Researcher: The binder covers a helix face and a neighbouring strand on an acyl-CoA thioesterase from Spirochaetales.

The target sequence is: MDNYNLVRPEHLNHHGTLFGGQLLSWVDECAWMAATRDFPKYSFVTRAMDKIEFKHAVQNGSILKFHSKKFRVGSSSVTYLVEVYEDNRSLNKEILAFSTTVTFVSVDVDGSKIAIEF

The starting 94-residue minibinder is: GEILEILSFKHGSANVYIVLQKDKGDDGKDEYSAFIVFLRNGKPSYNFQKFEDKKEQEEFYKDLKDKAKFSPKDNLEEVKKEAEKRSEERKALR

A model of the two together, with the target as the first chain:
């Protein structure tokens, strides 16, 4: 599942590159949309992000592609691999800038874990 | 672009809005997308998704309609305006 964002001045840190917190927020949102599409009967809360790899700093004005792929399905959890590509117009290609896995837990209206039924 | 449908959900303390859109591409063919807003404590976050065709877009929202039926209708005009203003991001997806 692919999602896109444009890096704008309000997204930058004081060094003029994309703020890591903003990037992580977008990653969480994109993974959540993938989980919601794949498992529309369930509600998810983010449990963890791990194996975080910042490959390079992201510049103002970059177009980011968030590629979310179902990585693992547990009894009450799902894990998505999210890869973030920066569009490099000088090289006419997409360059991997960031990757992580995002794990969601399925919950009921009270916030208690519920099993995912296939 | 033309707004076809808006779905809304609660996600924790956030309202999530999915604006389903149709545009004409440079070749005159219809292009299908979603503009997605996460609104938490008055702070918006925006996302775009492209679909291969109308069928993929319809399958995306078909199962979400039941999830959305008890959802808030607040902020719909603001969300529509923002979806229309984000033309640069849609052009970049071409």
């Amino acid at each position: 599942m692919d999602n896109y964002n444009l890096v704008r001045p309000e997204h930058l840190n004081h060094h003029g590159t994309l703020f890591g917190g903003q990037l992580l927020s977008w990653v969480d949102e994109c993974a959540w949309m993938a989980a919601t599409r794949d498992f529309p009967k369930y509600s998810f809360v983010t449990r963890a992000m791990d194996k975080i790899e910042f490959k390079h700093a992201v510049q103002n004005g970059s177009i980011l592609k968030f590629h979310s792929k179902k990585f693992r399905v547990g009894s009450s959890s799902v894990t998505y691999l999210v890869e973030v590509y920066e569009d490099n117009r000088s090289l006419n290609k997409e360059i991997l800038a960031f990757s992580t896995t995002v794990t969601f837990v399925s919950v009921d209206v009270d916030g208690s874990k519920i099993a995912i039924e296939f | 672009g033309e707004i076809l449908e808006i779905l809304s959900f609660k996600h924790g303390s956030a309202n999530v809005y999915i604006v389903l859109q149709k545009d004409k591409g440079d070749d005159g063919k219809d292009e299908y997308s979603a503009f997605i807003v996460f609104l938490r404590n008055g702070k918006p976050s925006y996302n775009f998704q492209k679909f291969e065709d109308k069928k993929e877009q319809e399958e995306f929202y078909k199962d979400l309609k039941d999830k959305a039926k008890f959802s808030p209708k607040d902020n719909l005009e603001e969300v529509k305006k923002e979806a229309e203003k984000r033309s640069e991001e849609r052009k970049a997806l071409r």

How do they meet?

Modeller: The binder's fourth strand pairs with the target's strand around Tyr4, while its sheet and first helix cover target Glu29, Trp32, Met33 and Arg37. All structures and outcomes here are computed rather than measured, so real binding may differ.

Researcher: Would ordering Asn47→Asp, in that fourth strand, give me a better binder?

Modeller: No, a predicted equivalent. The side chain trades hydrogen bonds to target Asn5 and Glu29 for one to Asn3. The binder shifts and loses its strand pairing, perhaps offset by new contacts such as a salt bridge from its Arg40 to target Glu29. The starting design remains the running best.

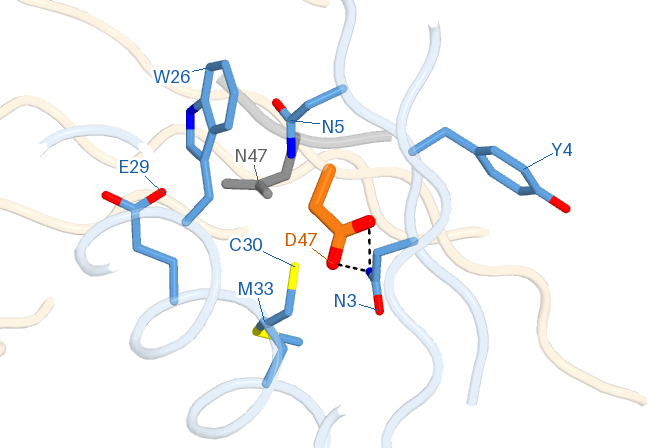
Asn47→Asp, with the old side chain gray, the new one orange, and target residues including Asn3, Asn5 and Glu29 blue. Here and below, any dashes link polar atoms that lie close in one sampled model; only those that persist from model to model count as bonds in the text.

Researcher: How does Phe48→Trp, next door, affect the favourability of binding?

Modeller: It goes up sharply in the prediction. Both residues form a backbone hydrogen bond with target Tyr4, but tryptophan also lies against target Tyr4, Asn5, Leu6 and Ile63. Its larger ring probably buries more surface. Binder Asn47 meanwhile switches its hydrogen bonding to target Asn3. This becomes the running best.

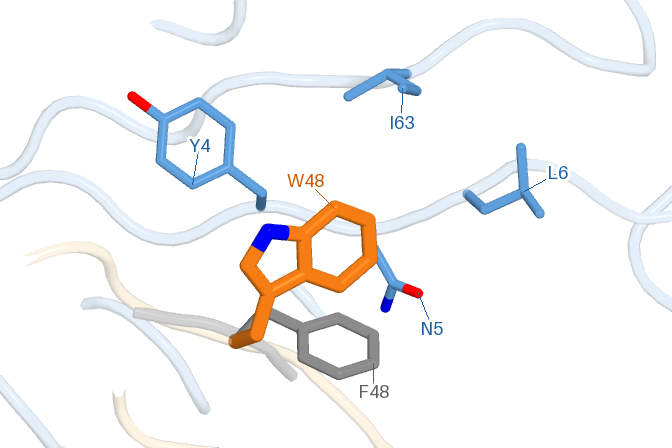
Phe48→Trp beside target Tyr4, Asn5, Leu6 and Ile63.

Researcher: With Trp48 in place, any binding benefit from Asn47→Asp?

Modeller: None, it's a large predicted liability. Aspartate keeps the bond to target Asn3, but the binder shifts again, losing the strand pairing and Trp48's packing against target Tyr4. The same swap may cost more now because that strand has more to lose.

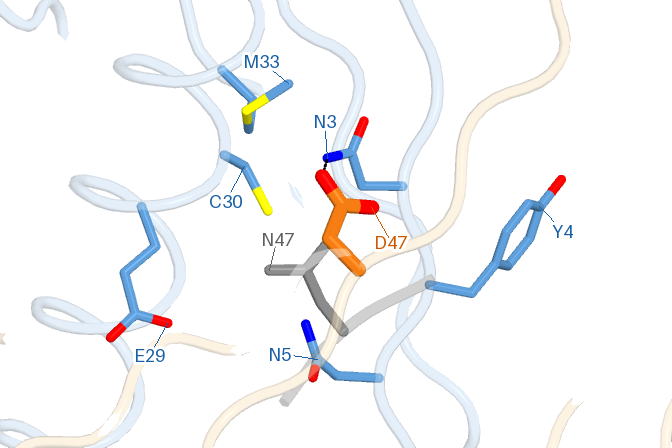
Asn47→Asp near target Asn3, Tyr4, Asn5 and Glu29.

Researcher: Do Phe38→Tyr, Asn47→Leu and Lys67→Arg together make the association less stable?

Modeller: Yes, far less stable, as modelled. Leu47 replaces the bond to target Asn3 with packing that includes polar Asn5 and Glu29. Tyr38, in the third strand, loses target Met33, and Arg67, in the first helix, loses target Pro40. No single swap can take the blame.

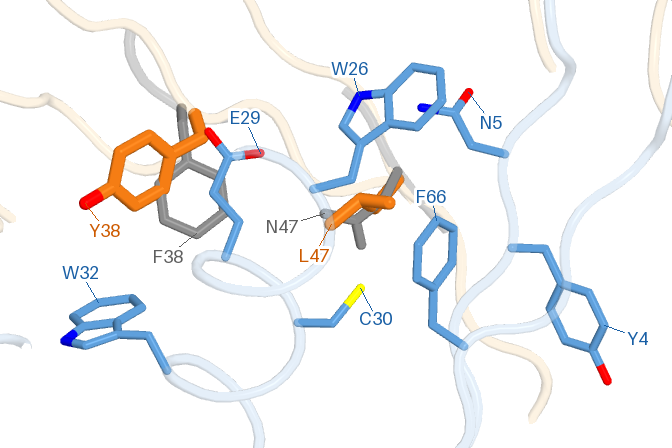
Asn47→Leu and Phe38→Tyr among target Asn5, Trp26, Glu29, Cys30 and Trp32.

Researcher: Tell me whether the variant with His11→Phe, Asn47→Gln and Trp48→Phe gains or loses affinity.

Modeller: It loses a great deal of predicted affinity. Phe11, in the first strand, adds packing but gives up a hydrogen bond to target Trp32, and Gln47 lets go of target Asn3. Phe48 retains only the backbone bond. Undoing the tryptophan probably contributes, though this step doesn't separate the effects.

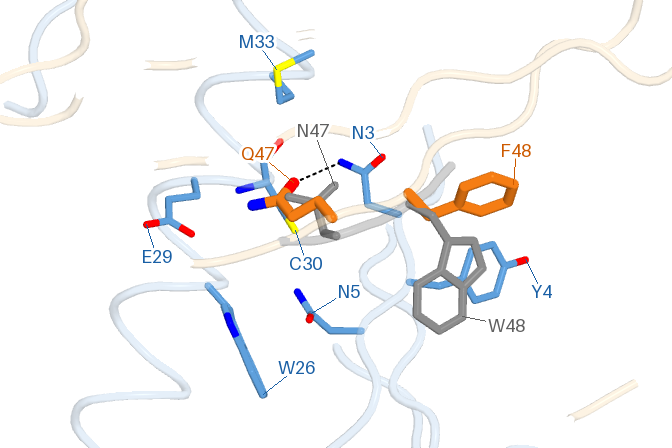
Asn47→Gln and Trp48→Phe with target Asn3, Tyr4, Glu29 and Cys30.

Researcher: Would Gln49→Met, in the fourth strand, give me a better binder?

Modeller: Yes, a better one is predicted, and it becomes the running best. Glutamine touches target Met1 and Asn3, methionine only Met1. A nonpolar side chain may suit that neighbour better, but the contacts alone don't explain the gain.

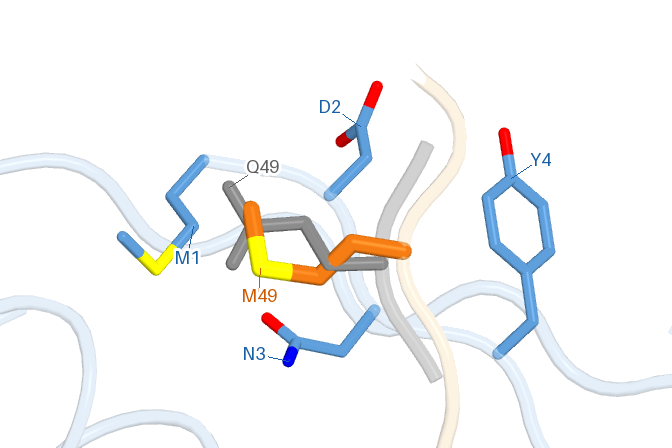
Gln49→Met beside target Met1, Asp2, Asn3 and Tyr4.

Researcher: What does Tyr46→Glu do to the favourability of binding?

Modeller: It is essentially unaffected in the model. This fourth-strand position holds target Asn5 through its backbone, which either residue can do. Some contacts change elsewhere, and the running best keeps tyrosine.

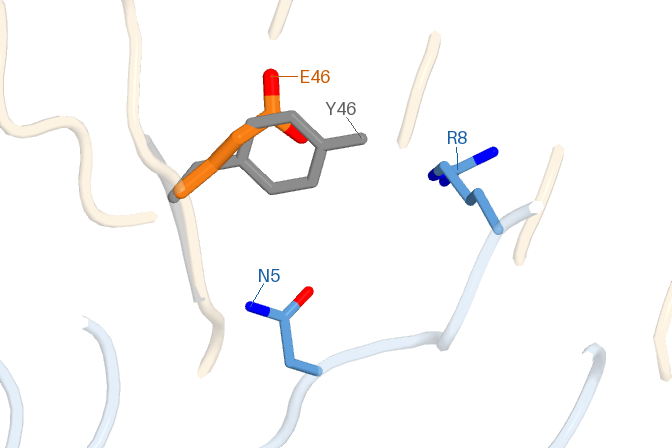
Tyr46→Glu near target Asn5 and Arg8.

Researcher: Any benefit from Ser45→Thr, on the same strand?

Modeller: None, it's a predicted liability. Both hydroxyls form a hydrogen bond with target Glu29, so the contacts offer no explanation. Threonine's extra methyl group may fit poorly here.

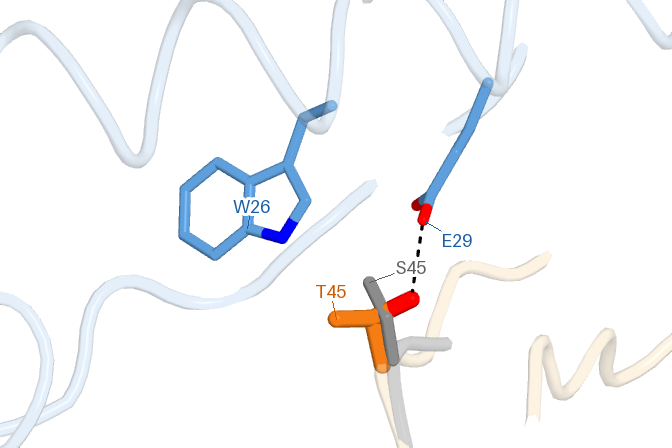
Ser45→Thr beside target Trp26 and Glu29.

Researcher: Do His11→Lys, Tyr46→Ser and Lys67→Gly destabilise the association?

Modeller: No, it is expected to become more stable. Lys11 still rests against target Trp32 and exchanges histidine's hydrogen bond there for a salt bridge with target Asp28. Ser46 keeps the backbone bond, while Gly67 gives up most contact around target Thr36, Pro40 and Tyr42. Binder Phe60 and Leu64 now reach target Met33. The new charge pair plausibly helps, but it isn't isolated. All three swaps join the running best.

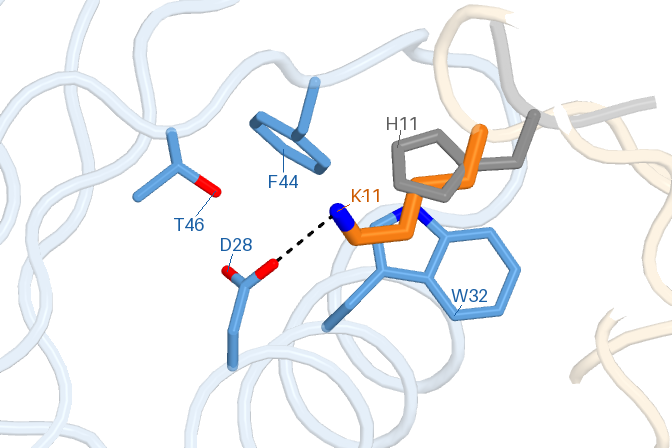
His11→Lys with target Asp28, Trp32, Phe44 and Thr46.

Researcher: Does the variant with just Phe38→Tyr gain or lose affinity?

Modeller: Neither, predicted affinity is about unchanged. The ring stays against target Glu29 and Trp32 and adds a hydrogen bond to Glu29's backbone. That bond may only repay the cost of taking the hydroxyl out of water. Phenylalanine stays.

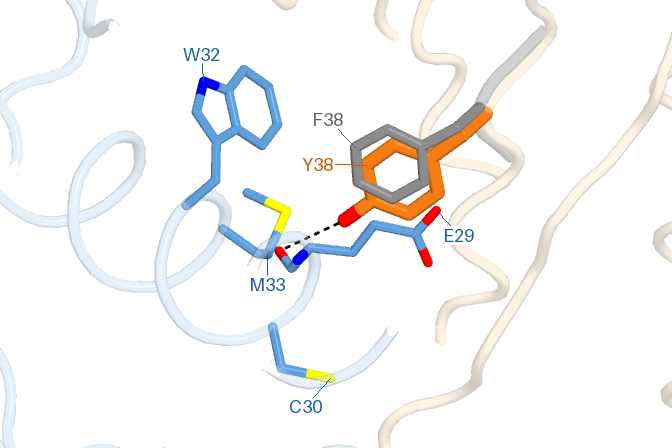
Phe38→Tyr beside target Glu29, Cys30, Trp32 and Met33.

Researcher: Would ordering Glu59→Leu, in the first helix, get me a better binder?

Modeller: No, an equivalent one by prediction. Glutamate only grazes target Arg37, and leucine makes no lasting contact, so the position seems too peripheral to matter much. The swap is dropped.

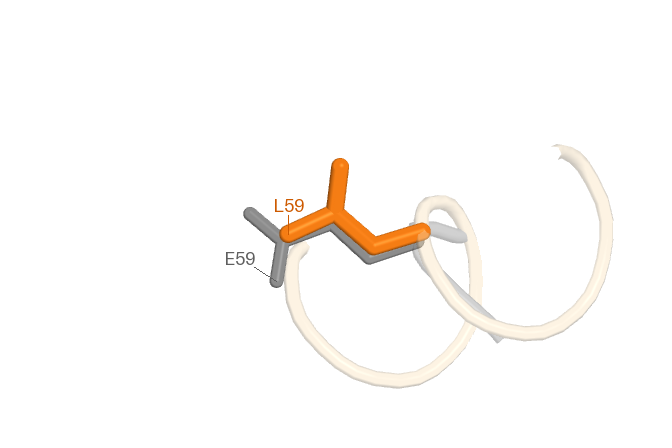
Glu59→Leu, with no target residue near enough to draw.

Researcher: How does the favourability of binding respond to Ser45→Phe?

Modeller: It goes down in the model. The hydrogen bond to target Glu29 disappears and the ring finds no stable partner, although binder Arg40 pairs with that glutamate. Together with the threonine result, this suggests the site needs both small size and a hydroxyl.

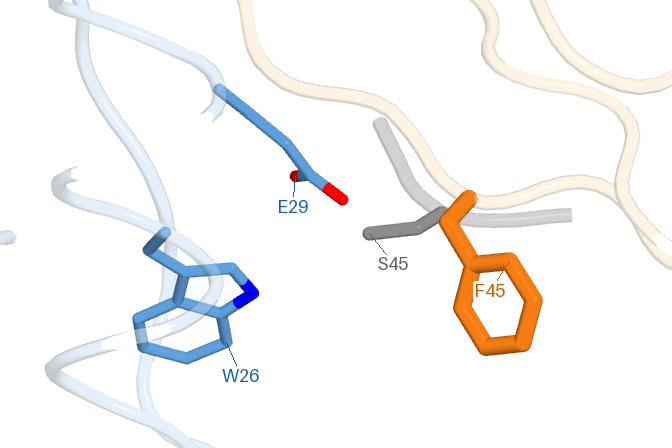
Ser45→Phe near target Trp26 and Glu29.

Researcher: Any binding benefit from Ile36→Phe, in the third strand?

Modeller: None, it's expected to hurt. Either residue touches target Met33. With the ring present, binder Phe38 regains that methionine, but binder Phe60 and Leu64 lose it. The extra bulk may disturb their shared packing.

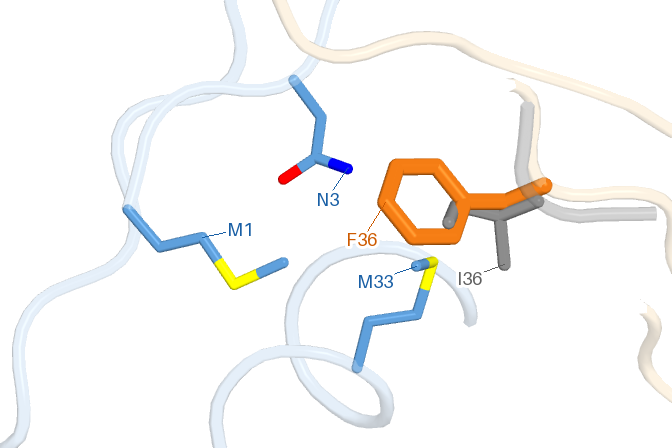
Ile36→Phe with target Met1, Asn3 and Met33.

Researcher: Does Phe60→Tyr, in the first helix, make the association less stable?

Modeller: No, computed stability is about the same. Tyrosine keeps target Arg37 but loses Met33, as does binder Leu64. Binder Phe38 picks up that contact, possibly compensating. The running best is unchanged.

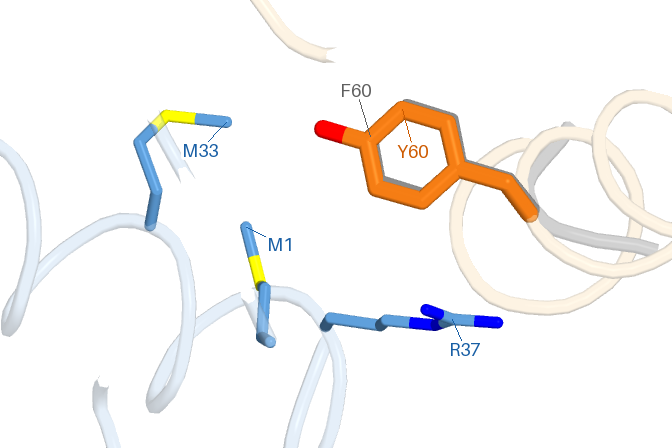
Phe60→Tyr beside target Met1, Met33 and Arg37.

Researcher: Tell me whether combining Phe38→Lys, Phe60→Arg and Glu89→His gains or loses affinity.

Modeller: Predicted affinity falls steeply. The binder can't be placed reliably, so its new contacts are unknown. The swaps put charges in place of the rings covering target Trp32 and Met33, and remove the second helix's acidic partner for target Arg8. Any of these could contribute.

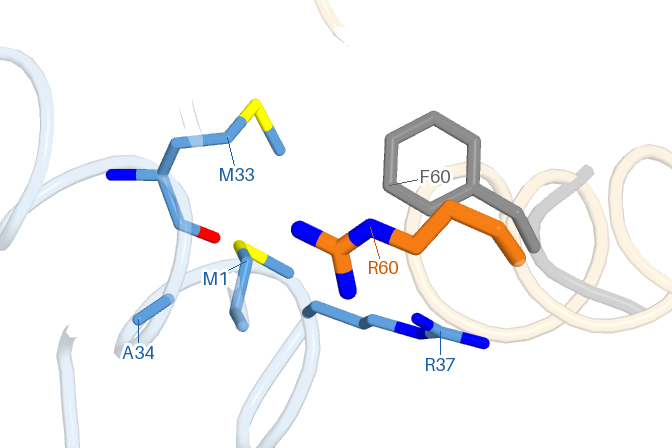
Phe60→Arg, overlaid on the earlier design's pose, with target Met1, Met33, Ala34 and Arg37.

Researcher: Would ordering Phe38→Asp give me a better binder?

Modeller: No, a far worse one is predicted. A ring lying against target Glu29 and Trp32 becomes a negative charge beside that same glutamate, and binder Trp48 loses target Leu6. Repulsion and lost packing probably act together.

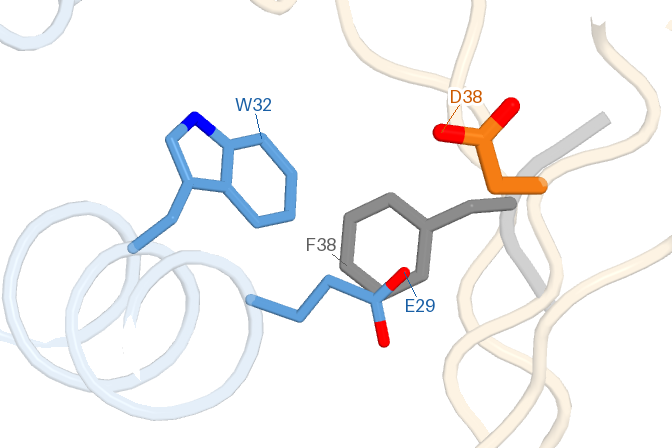
Phe38→Asp beside target Glu29 and Trp32.

Researcher: Which design comes out best overall?

Modeller: The one carrying His11→Lys, Tyr46→Ser, Phe48→Trp, Gln49→Met and Lys67→Gly. It is predicted to bind far better than the start, with a confidently modelled interface.

Its sequence is: GEILEILSFKKGSANVYIVLQKDKGDDGKDEYSAFIVFLRNGKPSSNWMKFEDKKEQEEFYKDLKDGAKFSPKDNLEEVKKEAEKRSEERKALR

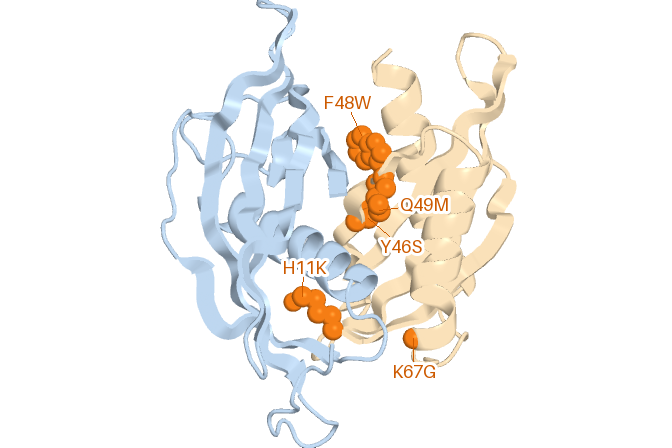
The final complex, with the target pale blue, the binder pale orange, and side chains that differ from the start as orange spheres.

Researcher: So what does this target want from a binder?

Modeller: The predictions favour a strand paired with target Tyr4 and Asn5 through the backbone of binder positions 48 and 46. Tryptophan at 48 gives the clearest single gain, methionine at 49 helps beside target Met1, and the side chain at 46 seems flexible in identity.

Over the target's helix, they favour an aromatic ring at binder position 38 against target Glu29 and Trp32, isoleucine at 36 against target Met33, and phenylalanine or tyrosine at 60 against target Arg37. Among polar contacts, serine at 45 suits target Glu29 and asparagine at 47 suits target Asn3. Binder Lys11 and Glu89 pair with target Asp28 and Arg8, though neither is tested alone.

They argue against extra bulk at binder positions 36 and 45, aspartate at 47 where it disrupts the strand pairing, and a negative charge at 38 facing target Glu29.